Editing a minibinder against an SRPBCC family protein

The target is an SRPBCC family protein from a Gammaproteobacteria bacterium.

Target sequence: MAKASVVNEFEVDPNLLWGKVKQFNNMHEHLPSMITSCELQGTGQGAKRICGTENGPILETLQLLDDANMTLEYSIDNEDAPMPVSNYLGTVSVKKLADQQAEFTWSAVFEPKGMPEAEVVAMLEGAFNALQASLVESV

Starting binder, 81 residues: MTEEERRARALRRVEALAEREGVPLSLVLAVFGPAYYVYQQDPDYLAEGEEEAEDDGLSEADLRRILRMARANDPAYRRRR

The predicted pose of the binder on its target:
């Protein structure tokens, strides 16, 4: 079981940031380098997110939505997803440091598939950093 | 050449691309990983007949595509899609 994790601090209202994060939507706006379309089916815990890529879809489920701790967990559901991972569980959280200061964590546990663990971790950390930057900018 | 060696060569080319073009390596790697993973599963995935792929499976057209996609998330580039 491998892990990738990115932790950064941003000068942003933590509640507004969490408000964006928990929408679980619009991934094509935040990771356009990778995601070409995004469809959300349902809202809140149990919602399914269909992310289109040039290489096929990534199907995800919002497994846990914890507003009190500003934390969510999501899975990648399709084994034929164009990602070198299996048994993927992602965790995204926001922590209030001050009124305009947030700690933003994006992490995942997974089994590497078809590529060395270190390369998969670098790929995921790149995506997580890009997602964090875009979501913060959108606040 | 082993699959590991082929991937290592491809990785060195995309690292050089990031440095040459001044795009954050992390963005280039985020694009490269899934694309190369798909190539490993289906070698015909890369556009056949557009440009000759090197021994590592990446053509110059593939490198240009990787760069374009990475720039879509690069704030210094002021994102254009």
């Amino acid at each position: 079981m491998a892990k990738a994790s990115v932790v950064n601090e941003f000068e942003v209202d933590p509640n507004l940031l969490w408000g964006k994060v928990k929408q679980f939507n619009n991934m094509h706006e935040h990771l356009p380098s990778m995601i070409t379309s995004c469809e959300l089916q349902g809202t809140g815990q149990g919602a399914k997110r269909i992310c289109g890529t040039e290489n096929g879809p990534i199907l995800e489920t919002l497994q846990l939505l914890d507003d009190a701790n500003m934390t969510l967990e999501y899975s990648i559901d399709n084994e034929d997803a164009p990602m070198p991972v299996s048994n993927y569980l992602g965790t995204v959280s926001v922590k209030k440091l001050a009124d305009q200061q947030a700690e933003f964590t994006w992490s995942a546990v997974f089994e590497p598939k078809g590529m060395p663990e270190a390369e998969v971790v670098a790929m995921l950390e790149g995506a997580f950093n890009a997602l964090q930057a875009s979501l913060v900018e959108s606040v | 050449m082993t699959e590991e060696e082929r991937r290592a060569r491809a990785l060195r080319r995309v690292e050089a691309l990031a440095e040459r073009e001044g795009v954050p390596l992390s963005l280039v790697l985020a694009v490269f990983g899934p694309a190369y993973y798909v190539y490993q599963q289906d070698p015909d995935y890369l556009a056949e007949g557009e440009e000759e792929a090197e021994d590592d499976g990446l053509s110059e057209a593939d490198l240009r595509r990787i760069l374009r996609m990475a720039r879509a998330n690069d704030p210094a580039y002021r994102r254009r899609r």

No experiment stands behind the structures or binding outcomes that follow; all are computed predictions.

Should the edit N73L be made in the starting binder, recognition of the target is predicted to deteriorate sharply. N73, in the binder's third helix, hydrogen-bonds to the backbone of target H30 and S33 and to the S33 side chain, while resting against L31, P32 and A130. Leucine is similar in size but its side chain cannot make these bonds, which may be why no reliable binding arrangement emerges. N73 stays.

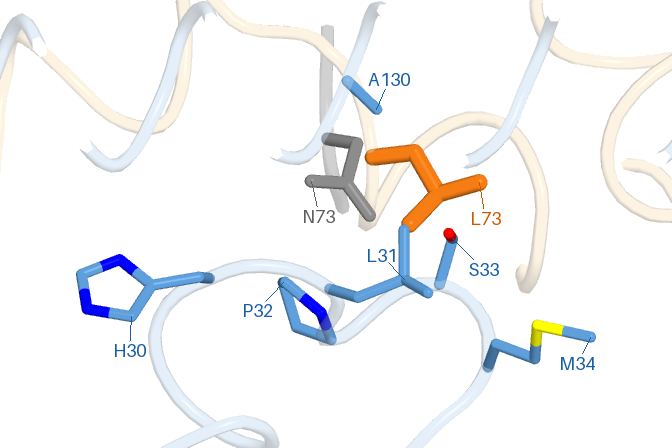
N73L laid onto the earlier design's pose near target H30, P32 and S33, with the old side chain gray, the new one orange and target residues blue. In every panel, a dashed line is a polar contact in that particular model; some don't hold up in repeat predictions, and the text doesn't count them.

For S26N, the predicted direction of binding is steeply downward. S26, in the binder's second helix, only grazes target G126, yet with asparagine there the complex cannot be modelled with confidence. The larger side chain may lack room beside the target helix, though so faint a contact explains little. The edit is dropped.

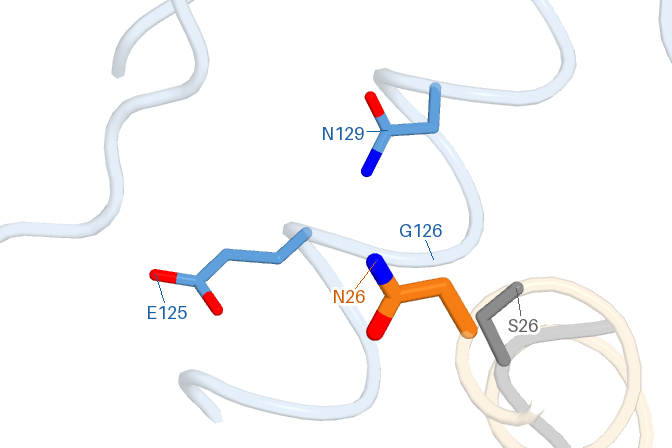
S26N beside target E125, G126 and N129.

Next is the binder carrying V38F, which is predicted to fall far short of the best design so far, still the starting one. V38, also in the second helix, lies against target N55 and P82. With phenylalanine, no dependable placement on the target is found. A plausible reading is that the space between these two loop residues accepts a compact branched side chain but not an aromatic ring. Valine is kept.

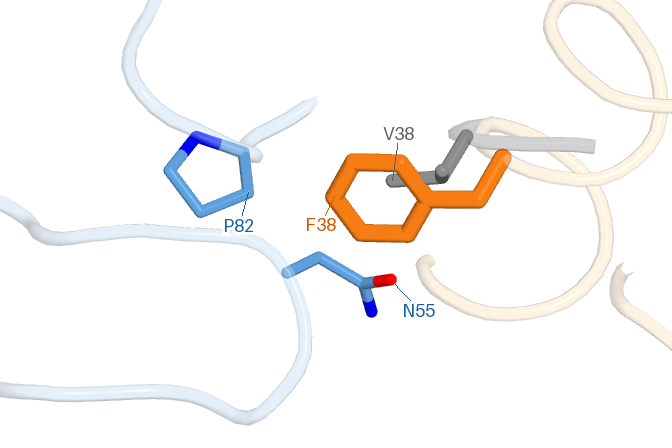
V38F with target N55 and P82.

Should R81Y be made, binding is expected to weaken greatly. R81 is the binder's last residue and has no lasting contact with the target, yet the tyrosine version yields no trustworthy complex. The edit trades a positive charge for an aromatic ring, but the contacts do not explain the result. Arginine remains.

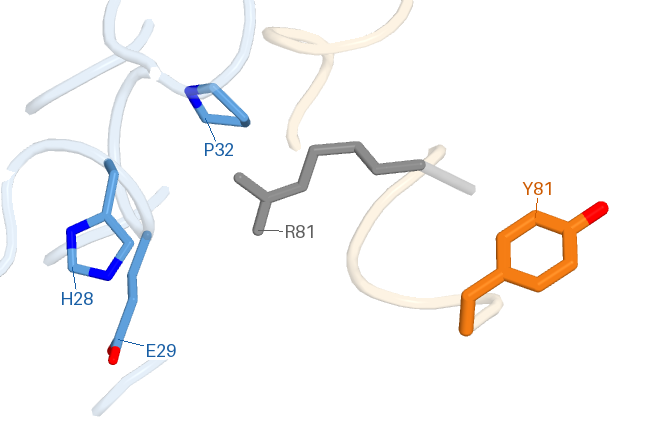
R81Y laid onto the earlier design's pose near target H28, E29 and P32.

With R65L, predicted binding heads far downward. R65, in the binder's third helix, forms a salt bridge with target E54. Leucine has neither the charge nor the reach to pair with that carboxylate, and the variant's position on the target becomes uncertain. The lost charge pair is a likely cause, and the starting design stands.

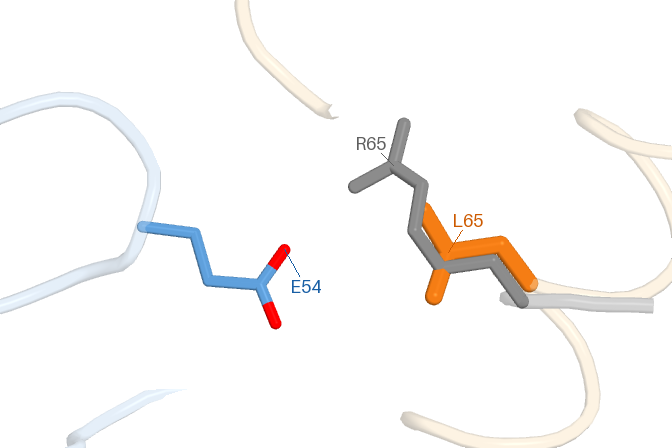
R65L laid onto the earlier design's pose beside target E54.

The binder carrying A35S underperforms the best design so far in predicted binding. A35, in the second helix, just brushes target N55, and serine holds no steady contact at all. The new hydroxyl finds no partner on the target, and serine generally favors a helix less than alanine does, so the edit may bring a cost with nothing in return. It is discarded.

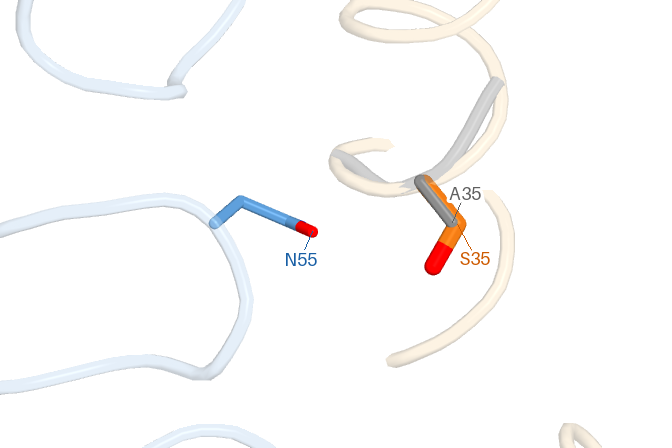
A35S near target N55.

Should A30L be made, recognition of the target is predicted to improve greatly. A30, in the binder's second helix, sits against target G126 and A127. Leucine keeps A127 and reaches target L31 and M34, apparently filling a hydrophobic hollow that a methyl group leaves open. Elsewhere, binder M69, A70 and N73 gain hydrogen bonds from their backbones to target S33, while binder V38 loses touch with N55. This becomes the best design so far, and L30 is carried forward.

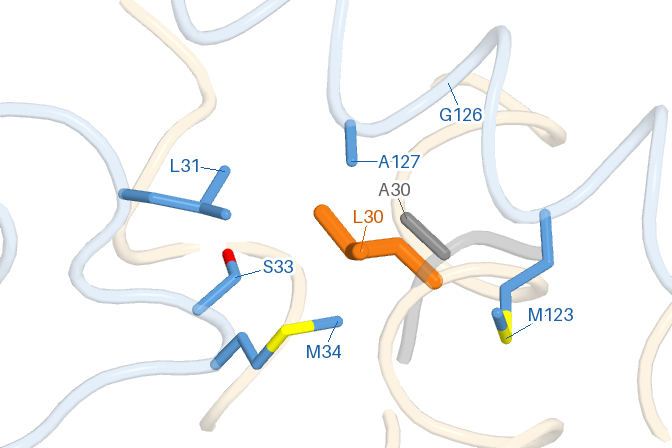
A30L among target L31, M34, M123, G126 and A127.

For R78K, predicted binding moves in neither direction. R78, in the binder's fourth helix, makes only glancing contact with target E137, and lysine does the same. Both side chains are long, flexible and positive, so the exchange changes little chemically. It is not adopted.

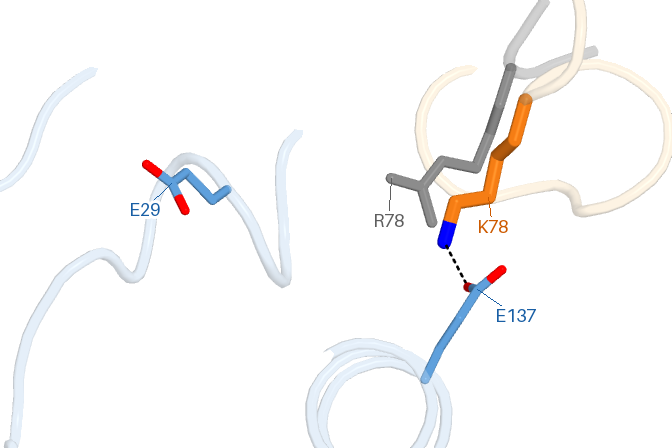
R78K near target E29 and E137.

Here is the binder carrying V38A, which is predicted to bind far less well than the best design so far. Valine rests on target P82, whereas alanine loses that contact and only skims N55. Taken with V38F, this suggests a site with a narrow size preference: the ring may be too much, and a lone methyl too little to cover the proline. V38 stays.

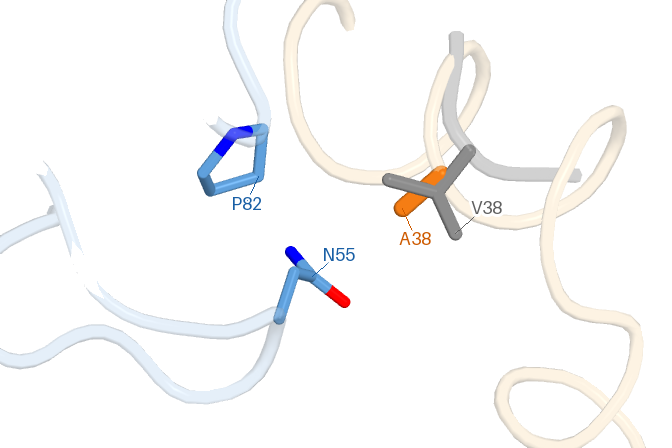
V38A with target N55 and P82.

Should Y37M be made, modelled binding deteriorates severely. Y37, in the binder's second helix, spans two target loops, touching P82, M83 and P84 on one and K113 and G114 on the other. Methionine keeps all but G114, but the surroundings shift. Binder R7 loses its contact with P116 and its salt bridge to E119, and V38 leaves P82. Binder L29 now meets target E119 and M123, while binder E15 comes close to the like-charged E119. The broad, rigid ring may seat the binder in a way a flexible chain cannot, and tyrosine is retained.

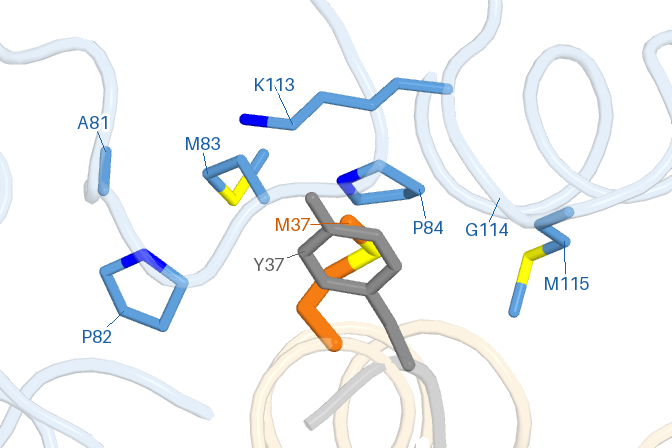
Y37M against target P82, M83, P84, K113 and G114.

With G33V, the direction of predicted binding is upward. G33, in the binder's second helix, has no side chain and scarcely reaches target M115 and M123. Valine settles against M123, offering a nonpolar surface to a nonpolar neighbor, which probably accounts for the gain. Replacing a flexible glycine may also steady the helix. The best design so far now carries A30L + G33V.

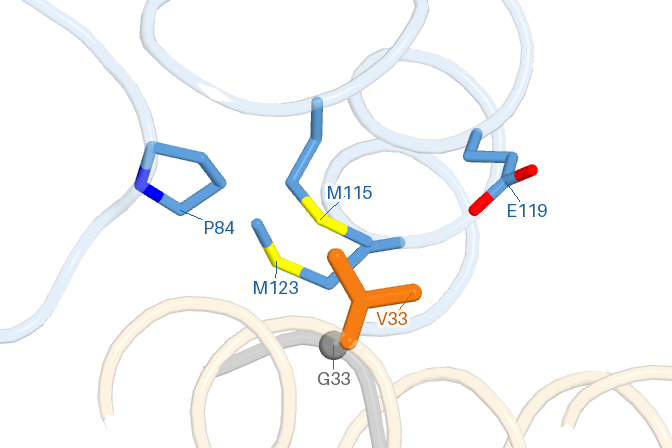
G33V near target P84, M115, E119 and M123.

The binder carrying A72H roughly matches the best design so far in predicted binding. Alanine at this third-helix position leans on target P32, and histidine does likewise without adding a partner. There seems to be room for the ring but little for it to do, so A72 is kept.

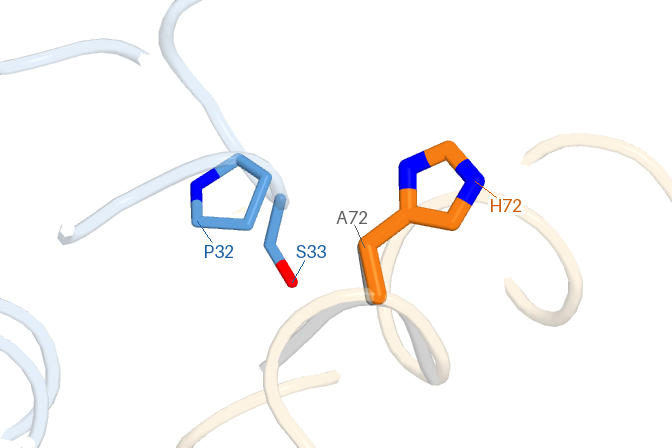
A72H beside target P32 and S33.

Should L30A be made, restoring the original alanine while keeping V33, binding is predicted to fall sharply. Leucine now touches target L31, M34, M123 and A127, and alanine exchanges these for G126 alone. Binder V31 loses target S33, and M69 loses both its backbone bond to S33 and its contact with E54. New contacts, from binder V33 to E119, Y45 to N55 and M69 to S33, evidently do not compensate. The reversal supports the view that filling this hollow matters even with V33 present, and L30 stays.

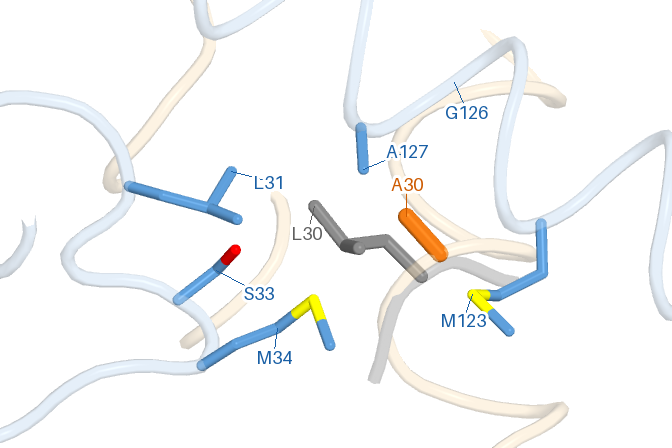
L30A among target L31, M34, M123, G126 and A127.

For R78H, predicted binding is about level. In the best design so far, binder R78 hydrogen-bonds to the backbone of target E29 and to S134, while the shorter histidine has no persistent contact. Since giving up these bonds costs so little, they are probably peripheral, perhaps because water can satisfy the same groups. The edit is not carried forward.

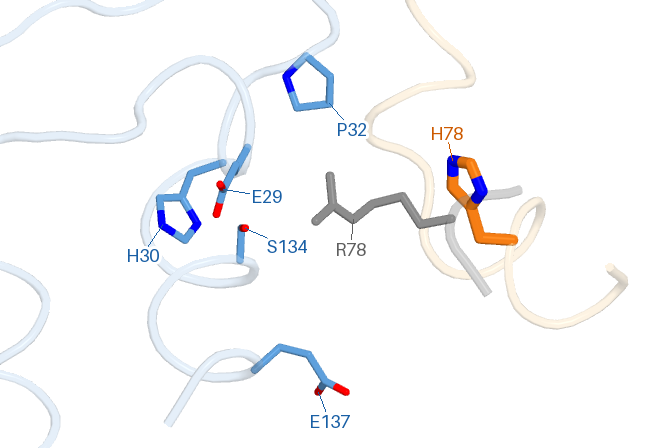
R78H near target E29, S134 and E137.

Next comes the binder carrying M69L, which is expected to bind about as well as the best design so far. Both residues at this third-helix position lie against target E54 and hydrogen-bond to S33 through their own backbone, a bond that needs no particular side chain. Binder R68 gains a salt bridge to E54, with no evident benefit. Leucine looks like an adequate substitute, but M69 remains.

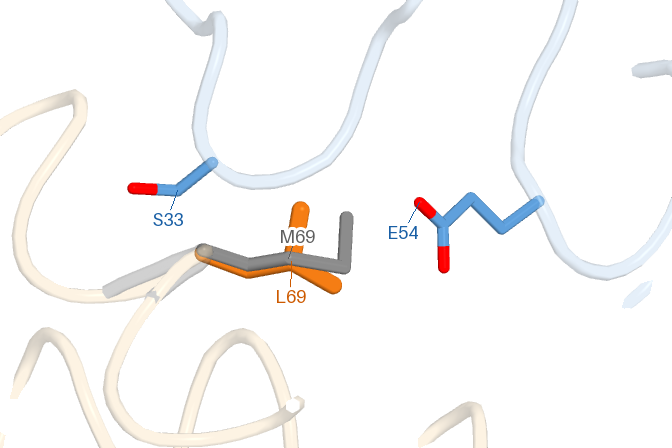
M69L with target S33 and E54.

Should R68E be made, recognition of the target is predicted to continue essentially unaltered. Neither arginine nor glutamate keeps a regular target contact from this spot in the binder's third helix, which may be why reversing the charge is tolerated. Binder Y45 picks up a hydrogen bond to the backbone of target E54 and a contact with N55, without changing the outcome. R68 is retained.

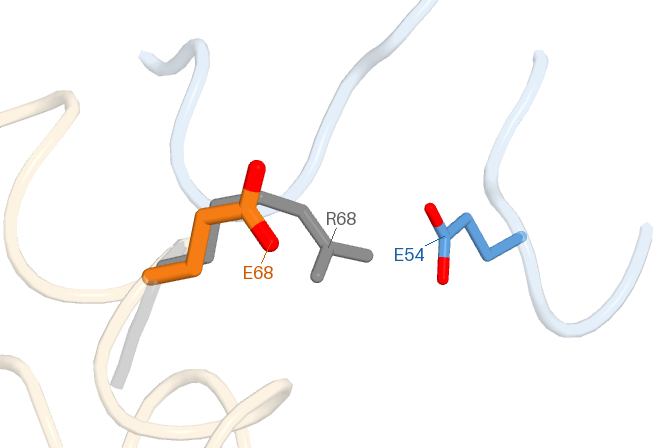
R68E near target E54.

With A70T, predicted binding goes downward. A70, in the binder's third helix, hydrogen-bonds through its backbone to target S33. Threonine preserves that bond, but binder V31 loses its contact with S33. The branched side chain may crowd the place where the second and third helices meet this serine, and the edit is dropped.

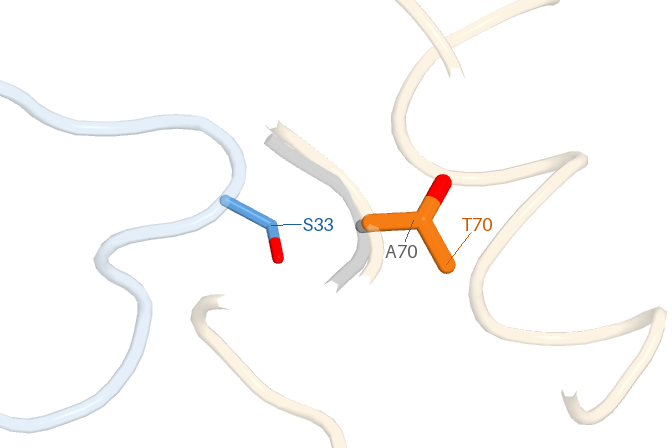
A70T beside target S33.

The binder carrying A70H is predicted to trail the best design so far by a wide margin. Histidine loses the backbone bond to target S33 and hardly meets that residue. Binder M69 loses its own bond to S33, V31 parts from S33 and L30 from target M34, although V33 gains target P84 and Y45 gains N55. With threonine costly and the larger histidine more so, position 70 appears to need a small side chain. Alanine stays.

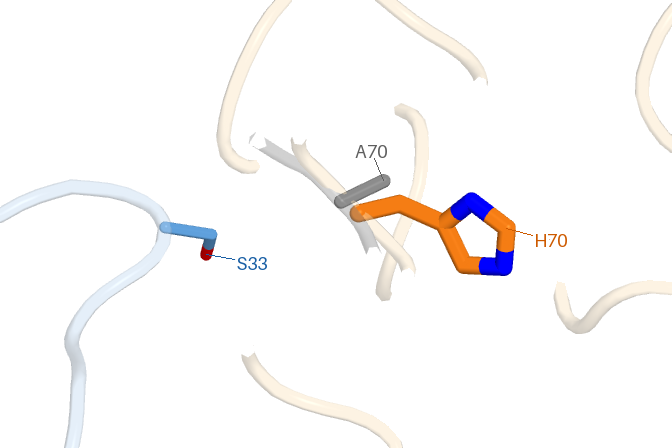
A70H beside target S33.

Should P34R be made, binding is predicted to weaken. P34, in the binder's second helix, rests on target M123. Arginine keeps that contact, adds target M34 and M83, and hydrogen-bonds to N55 and the backbone of P82. Binder L30 also gains G126, V33 gains E119 and Y36 gains M115. However, binder V31 loses S33, V38 loses P82 and M69 loses E54. Placing a long, charged side chain among methionines may cost more than the new bonds repay, especially if it displaces established contacts. Proline is kept.

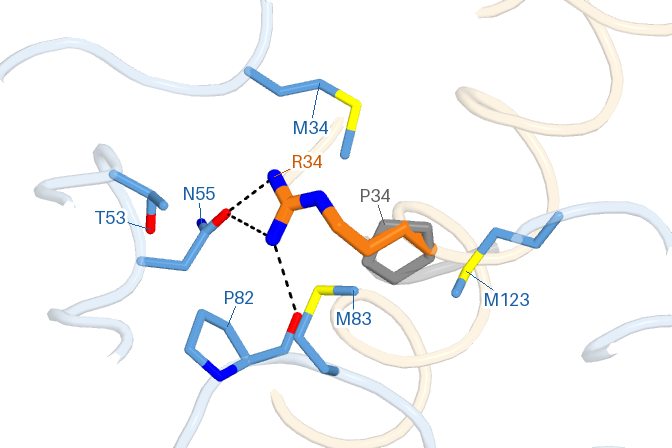
P34R among target M34, N55, P82, M83 and M123.

The best design overall is therefore A30L + G33V, predicted to bind far better than the starting binder, with a confidently modelled interface.

Final sequence: MTEEERRARALRRVEALAEREGVPLSLVLLVFVPAYYVYQQDPDYLAEGEEEAEDDGLSEADLRRILRMARANDPAYRRRR

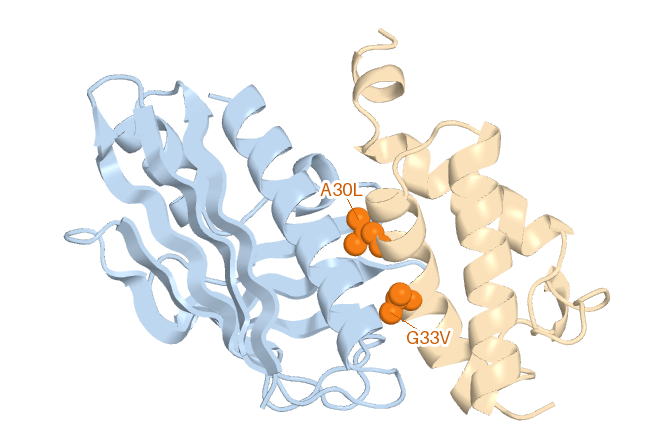
The whole final complex, with the target pale blue, the binder pale orange and the side chains that differ from the start as orange spheres.

For this target, the predictions favor a well-fitted nonpolar face on the binder's second helix. Position 30 does best with leucine reaching target L31, M34, M123 and A127, and position 33 with valine against M123, beside the binder's P34. Tyrosine at 37 spans the target loops around P82 and K113, and valine at 38 covers P82 better than either the smaller or the larger residue tried.

Around that face, the predictions favor specific polar partners: asparagine at 73 for target H30 and S33, and arginine at 65 for E54. Alanine at 70 lets the third helix's backbone stay close to S33. Binder R7 pairs with target E119 and Q40 bonds to the backbone of G114, though neither is tested by an edit of its own. Positions 68, 69, 72 and 78 accept the substitutions tried without a predicted gain.

The predictions argue against replacing N73 or R65 with leucine, shrinking L30, giving up the ring at 37, adding bulk at 70 or putting arginine at 34. They also favor leaving S26, A35 and R81 in place, even though these residues have little or no contact with the target.